# Designing a minibinder for a HIT domain-containing protein

An arginine stood out on an exposed strand of our target, a HIT domain-containing protein from Actinomycetota. Flanked by hydrophobic residues, it offered both a backbone for strand pairing and a charge for a salt bridge. Nothing here was measured in a laboratory: structures and outcomes alike were computed.

Target sequence: MADGLNRMWAGWRGEYVAGIGEVPTDGCPLCGAVDPSGPQADWIVHRGRNCSVILNAFPYTSGHVLVLVNRHVASLESLTGDEADELWRLVRHSHRAIMAAYSPDGANIGANLGTAAGAGVPDHLHLHVLPRWEADTSFVTSVAGMRVLPEALDETAAKLKAAWPTDRPGTGRREADAS

Starting 70-residue binder: MEVFLMVVSGKNYDYYVALFLEAAEKAKEKGGDEEAILEAAEDFAQSLIDDGVKFYVYELDGDIFILILD

The two are predicted to dock like this:
């Protein structure tokens, strides 16, 4: 049986790792993902004061990001006003960056609250923002049941960082540049 | 059940995609059933191991994801 394929395998370390979004650790994978000094810092598209935008670890379309609070909280009711305002602002910015980088036909914005809704990390609130195309056939040829994401993740990160809005409505201006 | 390839680095993307799709063609030639797909994915992963390539393999909802870090 495909024992090696039923387990996470870190080929460069010659060991098995477990779970989705998990390296064997005690911590929350999303707390780790937003850590600007952590090993996944290259996948942080934008880090704001209270919230961050990161690449989704398991994208079904190029440009799929997660918008999340930096603090480890599970519920909408636990958000401070500033966190809620920034969260929605970064969703809007993520949508703009995706539209600029990919010119998709549309987008999905949403959250899965709780395990029953399909949340992979139910204890750390995150919103999905992803591009959509009418056919969703933008990826490279699917042969049998084997599929390829249509671009490398470093290219996705670069496109979204380059397309990230610099003229944010209702936010502060660049520091001394306003003079 | 499907097997997905993701590649971190654009430098090697075309190479790994070509190897992966070559394995996929072999699975198709063997009938394209789940056993053929798993065998092809294992052969592909073994070639990565043989070449010292860093990667992860994940299982989610019955689908398999291969994430190449190089």
């Amino acid at each position: 049986m495909a024992d090696g394929l039923n387990r996470m395998w870190a080929g460069w370390r010659g060991e098995y790792v477990a779970g989705i979004g998990e390296v064997p650790t005690d911590g929350c994978p999303l707390c780790g993902a937003v850590d600007p000094s952590g090993p996944q810092a290259d996948w942080i598209v934008h880090r704001g004061r209270n919230c961050s935008v990161i690449l989704n670890a398991f994208p079904y379309t190029s440009g799929h990001v997660l918008v999340l609070v930096n603090r480890h909280v599970a519920s909408l009711e636990s958000l401070t006003g500033d966190e809620a305002d920034e969260l929605w602002r970064l969703v809007r910015h993520s949508h703009r960056a995706i539209m600029a980088a990919y010119s998709p036909d549309g987008a999905n914005i949403g959250a899965n609250l709780g395990t029953a809704a399909g949340a992979g990390v139910p204890d750390h609130l995150h919103l999905h923002v992803l591009p959509r195309w009418e056919a969703d056939t933008s990826f490279v040829t699917s042969v049998a049941g084997m599929r390829v994401l249509p671009e490398a993740l470093d290219e996705t990160a670069a496109k979204l960082k380059a397309a990230w809005p610099t003229d944010r409505p209702g936010t502060g201006r660049r520091e001394a540049d306003a003079s | 059940m499907e097997v997905f390839l993701m590649v971190v680095s654009g430098k090697n993307y075309d190479y790994y995609v070509a190897l992966f799709l070559e394995a996929a063609e072999k699975a198709k030639e063997k009938g394209g059933d789940e056993e053929a797909i798993l065998e092809a994915a294992e052969d592909f992963a073994q070639s990565l191991i043989d070449d010292g390539v860093k990667f992860y393999v994940y299982e989610l909802d019955g689908d398999i994801f291969i994430l190449i870090l190089d």

The binder's first strand paired with the target at that arginine, Arg147, and its neighbors, while its first helix covered target Val143, Met146 and Val148. In each round, a script made substitutions in the template, meaning the best design so far.

Round 1. Glu42Arg and Glu59Leu were predicted to be harmless, but brought no gain, so the template stood. The glutamates, on the second helix and second strand, had only grazed target Leu5, and their replacements found no steady partner.

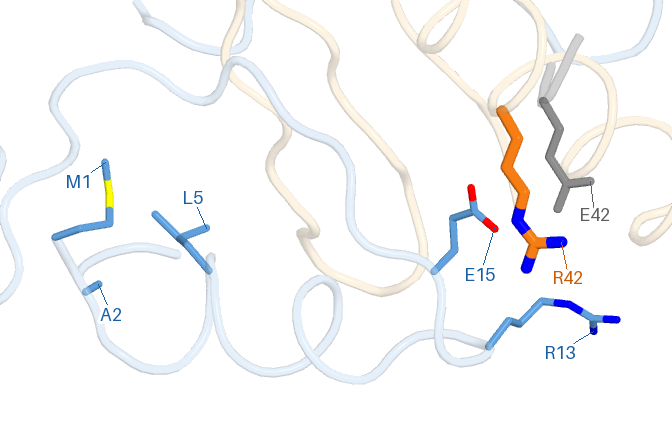
Glu42Arg is shown near target Leu5, Arg13 and Glu15, with the old side chain gray, the new one orange and target residues blue. In every panel, a dashed line is a polar contact in that particular model; the text goes by what most predictions agree on, which may be fewer bonds.

Round 2. Val8Ala with Tyr58Arg was predicted to be helpful, and both entered the template. The smaller loop residue still touched target Trp43, and the arginine, like the tyrosine, lay against target Phe58. Elsewhere, binder Asp63 gained a hydrogen bond to target Tyr60, which may have contributed; the substituted residues' own contacts explained little.

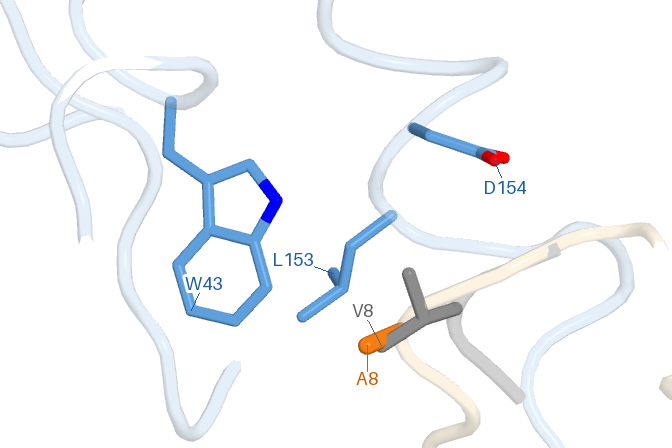
Val8Ala is shown with target Trp43, Leu153 and Asp154.

Round 3. For Glu2Asn and Tyr56Met, the prediction was neutral, and neither was kept. The asparagine touched target Arg147 without the former salt bridge. On the second strand, methionine traded target Glu15 and Val17 for Ile20 and Phe58, so new hydrophobic contact may have offset lost polar bonds.

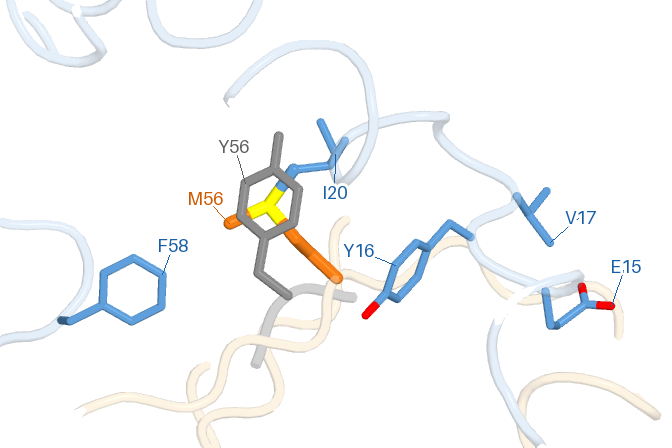
Tyr56Met appears with target Glu15, Val17, Ile20 and Phe58.

Round 4. Ala8Leu and Ala41His made no appreciable predicted difference and were set aside. Leucine kept target Trp43 and reached Leu153, while histidine, on the second helix, only brushed target Trp9 and Met146. Extra bulk apparently fitted without adding much.

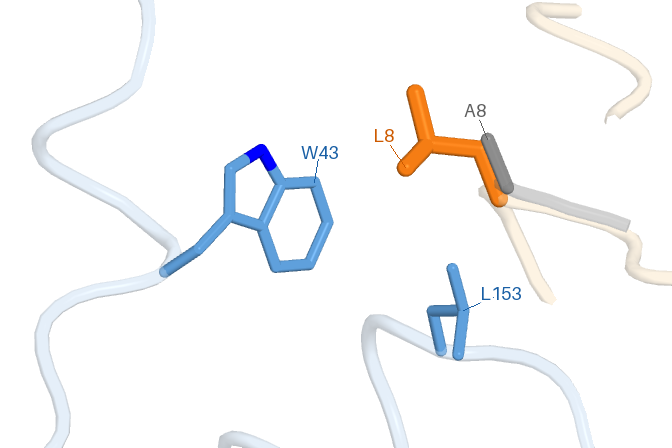
Ala8Leu is drawn beside target Trp43 and Leu153.

Round 5. Glu2Gln and Ile49Val were predicted to be harmless, leaving the template unchanged. Glutamine replaced the salt bridge to target Arg147 with a hydrogen bond, suggesting that the charge was dispensable. On the second helix, valine met target Trp12 and Tyr16 instead of Ala18.

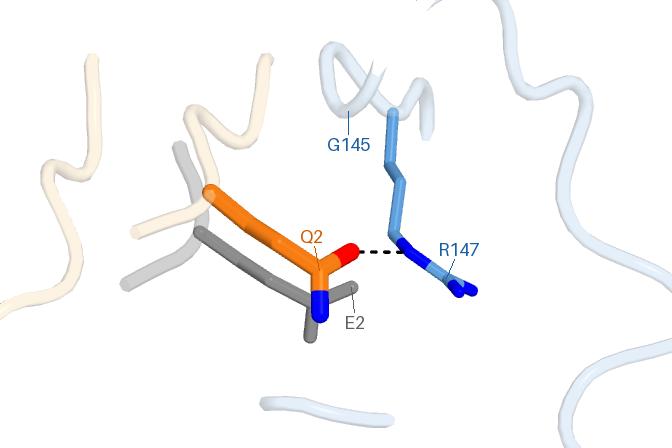
Glu2Gln is shown with target Gly145 and Arg147.

Round 6. Asp63Trp and Phe65Met, both on the third strand, came out level in the prediction and were dropped. Tryptophan lost the aspartate's hydrogen bond to target Tyr60; methionine kept target Phe58 but also left Tyr60. The contacts did not explain why these losses cost so little.

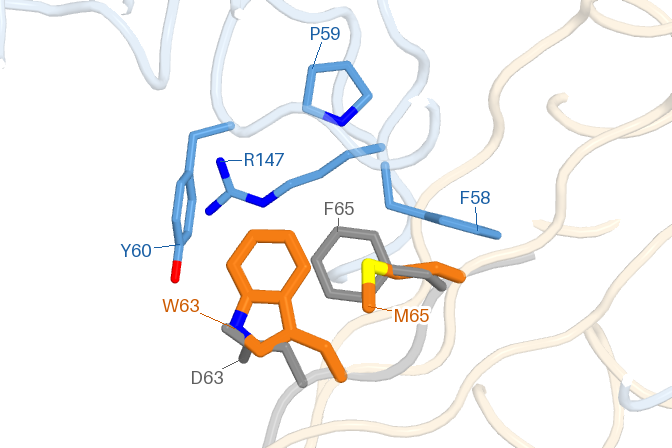
Phe65Met and Asp63Trp appear with target Phe58, Pro59 and Tyr60.

Round 7. Lys28Ala with Lys54Glu was predicted to be harmless, though no reason to change templates. Binder position 28 skimmed target Val143 and Ala144 either way. Loop position 54 lost its contact with target Ile20 and its salt bridge to Glu22, so those interactions probably mattered little.

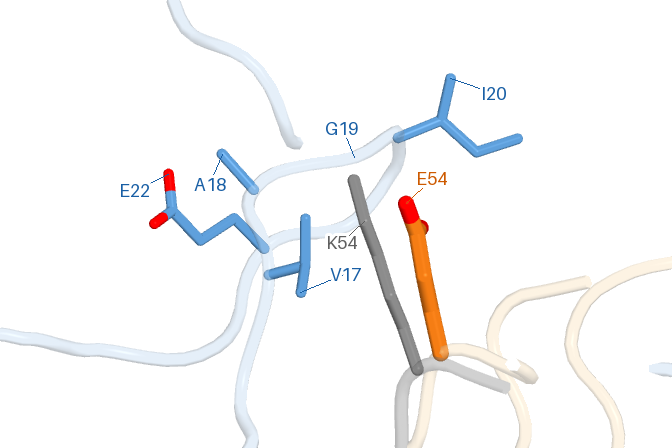
Lys54Glu is drawn with target Ile20 and Glu22.

Round 8. Met6Gln and Gly10Lys were predicted to be very helpful, and both were carried forward. On the first strand, methionine had touched target Phe58, Pro59 and Leu149; glutamine kept Leu149, reached Leu153 and hydrogen-bonded to the Glu151 backbone. On the first helix, lysine preserved glycine's backbone bond to target Asp154 and added a salt bridge to Glu155. Together they plausibly suited this acidic stretch, though neither could be credited alone.

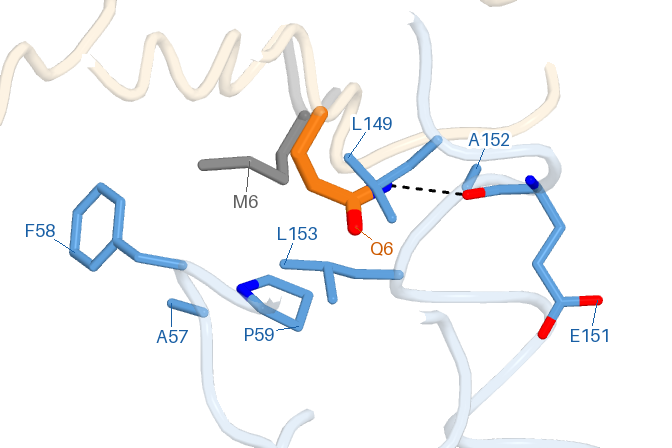
Met6Gln is shown among target Phe58, Pro59, Leu149, Glu151 and Leu153.

Round 9. Tyr56Gln and Leu60Ile made a helpful pair in the prediction and joined the template. Glutamine gave up tyrosine's contacts with target Tyr16 and Ala18 but retained Phe58. Where leucine had made only glancing contact, isoleucine rested against target Phe58, and its backbone bonded to Tyr60. The second helix also gained contacts with target Met8 and Trp12, perhaps reflecting a better overall fit.

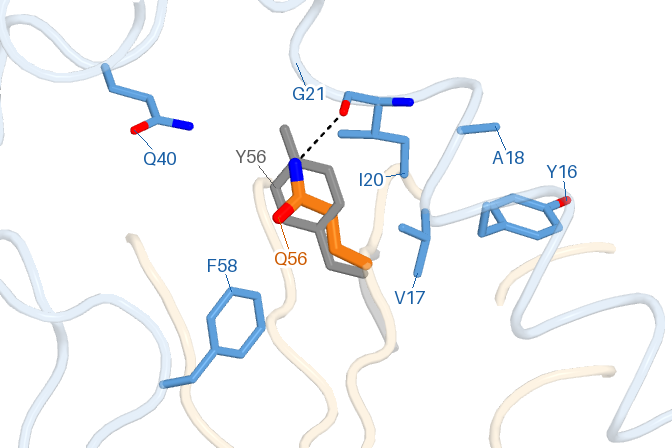
Tyr56Gln appears with target Tyr16, Ala18 and Phe58.

Round 10. Tyr13Arg and Ala45Leu were predicted to be merely harmless and were not adopted. Arginine preserved tyrosine's hydrogen bonds to the target backbone at Leu149 and Pro150, while leucine reached target Trp9 as well as Trp12. Binder Gln6 lost its hydrogen bond and Lys10 its salt bridge, so gains and losses may have balanced.

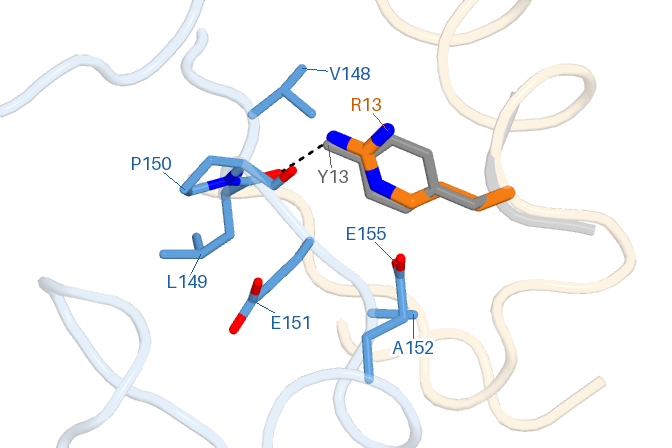
Tyr13Arg is drawn with target Leu149, Pro150, Glu151 and Ala152.

Round 11. Gln6Asn with Tyr13Lys was predicted to be harmful, and the template stayed. The shorter amide no longer reached target Glu151 or Leu153. Lysine kept a bond to target Pro150 but lost the one to Leu149, along with the ring's packing. Either loss could have been responsible.

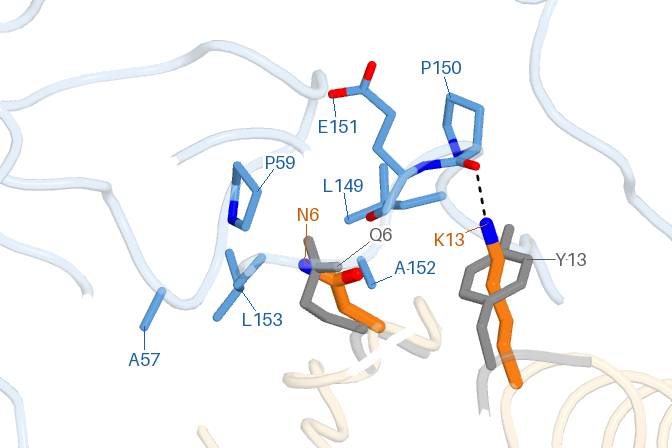
Tyr13Lys and Gln6Asn are shown along target Leu149 through Leu153.

Round 12. Glu42Val and Phe55Tyr left the prediction about where it was, and neither was retained. Valine touched target Met8 and Trp9 just as glutamate had, suggesting that this contact needed no charge. The binder's ring at position 55 exchanged one aromatic partner, target Tyr16, for another, Trp12.

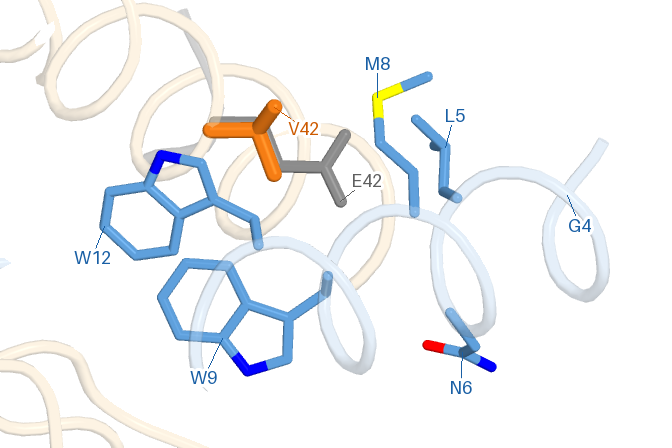
Glu42Val appears with target Met8, Trp9 and Trp12.

Round 13. Glu2Pro and Leu67Gly were predicted to be severely harmful and were discarded. Proline lost the salt bridge to target Arg147, and glycine removed the third strand's hydrophobic contact with target Trp43 and Phe58 at position 67. Binder Leu5 also lost its backbone bond to target Leu149. Since the salt bridge had been expendable earlier, lost packing or disturbed strands seemed likelier causes; proline and glycine both tend to destabilize sheets.

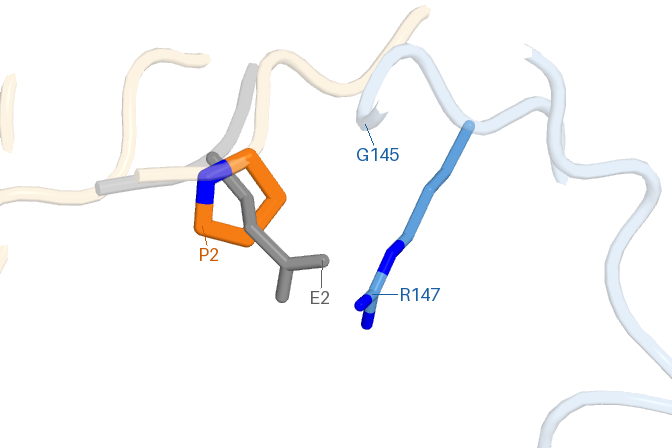
Glu2Pro is drawn beside target Gly145 and Arg147.

Round 14. With Phe4Val and Val57Glu, the predicted effect was harmful, so the template held. Valine kept target Arg147 but missed Tyr60 and Leu149, which the ring had reached. Glutamate left target Trp9 for Trp12, Arg13 and Tyr16, while binder Ile49 lost target Trp12. The new contacts apparently did not repay the lost hydrophobic ones.

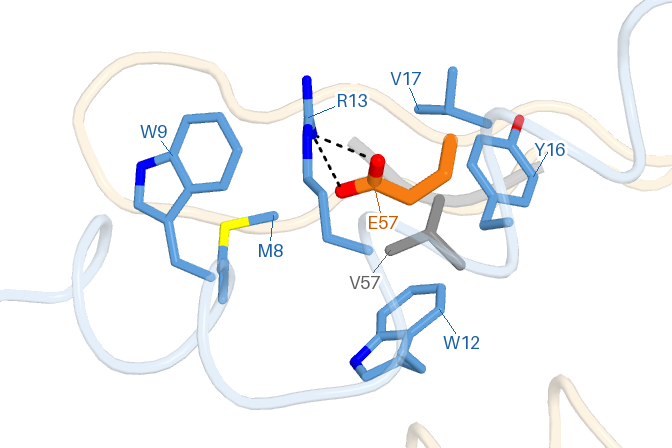
Val57Glu is shown with target Trp9, Trp12, Arg13 and Tyr16.

Round 15. Gln6Leu and Ala41Ile were predicted to be harmful and went no further. Leucine touched target Phe58, Pro59 and Leu149, as methionine once had, but its side chain could not hydrogen-bond to Glu151. Isoleucine lost alanine's contact with target Trp9. The result fitted a preference for glutamine at binder position 6 without isolating it.

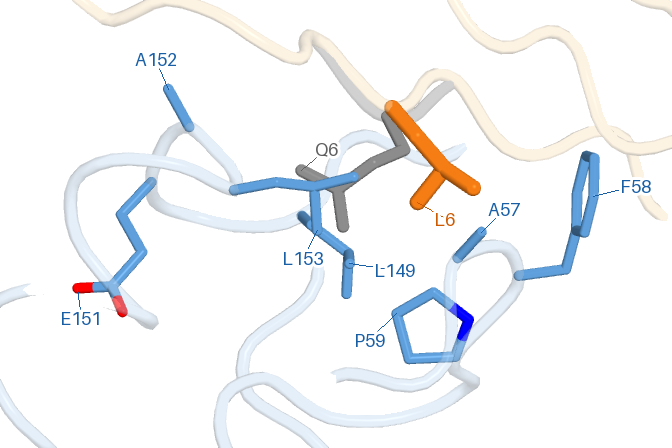
Gln6Leu appears among target Phe58, Pro59, Leu149 and Glu151.

Round 16. Ile49Phe and Leu67Arg were very harmful in the prediction, and both were rejected. Phenylalanine lost isoleucine's contacts with target Trp12 and Tyr16. Arginine still touched target Trp43 and Phe58, but put a charge where leucine had been, possibly at a cost in shedding water.

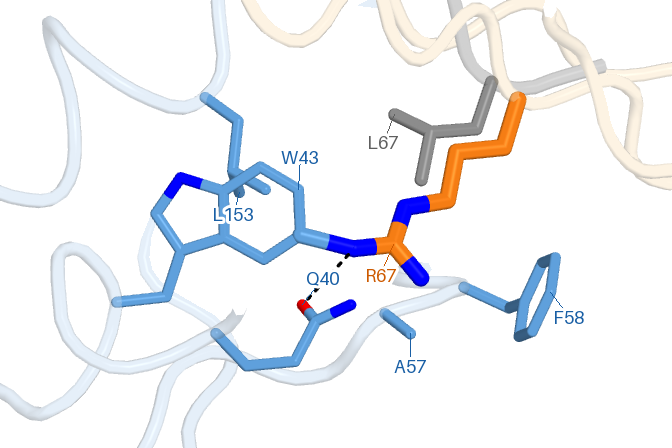
Leu67Arg is drawn with target Trp43, Phe58 and Leu153.

The best design overall was the template from round 9, carrying Met6Gln, Val8Ala, Gly10Lys, Tyr56Gln, Tyr58Arg and Leu60Ile. It was predicted to be far better than the start, with a confidently modelled interface.

Final sequence: MEVFLQVASKKNYDYYVALFLEAAEKAKEKGGDEEAILEAAEDFAQSLIDDGVKFQVREIDGDIFILILD

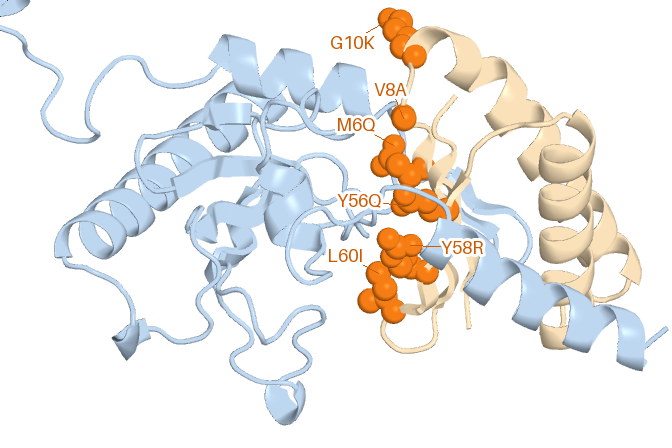
The whole final complex is shown with the target pale blue, the binder pale orange and side chains that differ from the start as orange spheres.

So what did this target want? The predictions favored a binder whose residues 3 to 8 paired with the target backbone between Gly145 and Asp154, with a hydrophobic helix face covering target Val143, Met146 and Val148. They favored a large ring at binder position 4, a long amide at 6, lysine at 10 facing target Glu155, and tyrosine or arginine at binder position 13 to supply both packing and hydrogen bonds. Binder Ile60 and Leu67 gave nonpolar cover to the target's Phe58 and Trp43 patch, with binder Gln56 alongside, while binder Ile49 and Val57 met the aromatic face formed by target Trp9, Trp12 and Tyr16.

Binder positions 2, 8 and 42 tolerated some variety. The predictions disfavored designs with proline or glycine introduced into the strands, shorter side chains at 4 or 6, leucine at 6, lysine at 13, isoleucine at 41, a ring at 49, or charge at 57 or 67. Because the substitutions came in pairs, each of these individual preferences remained an inference.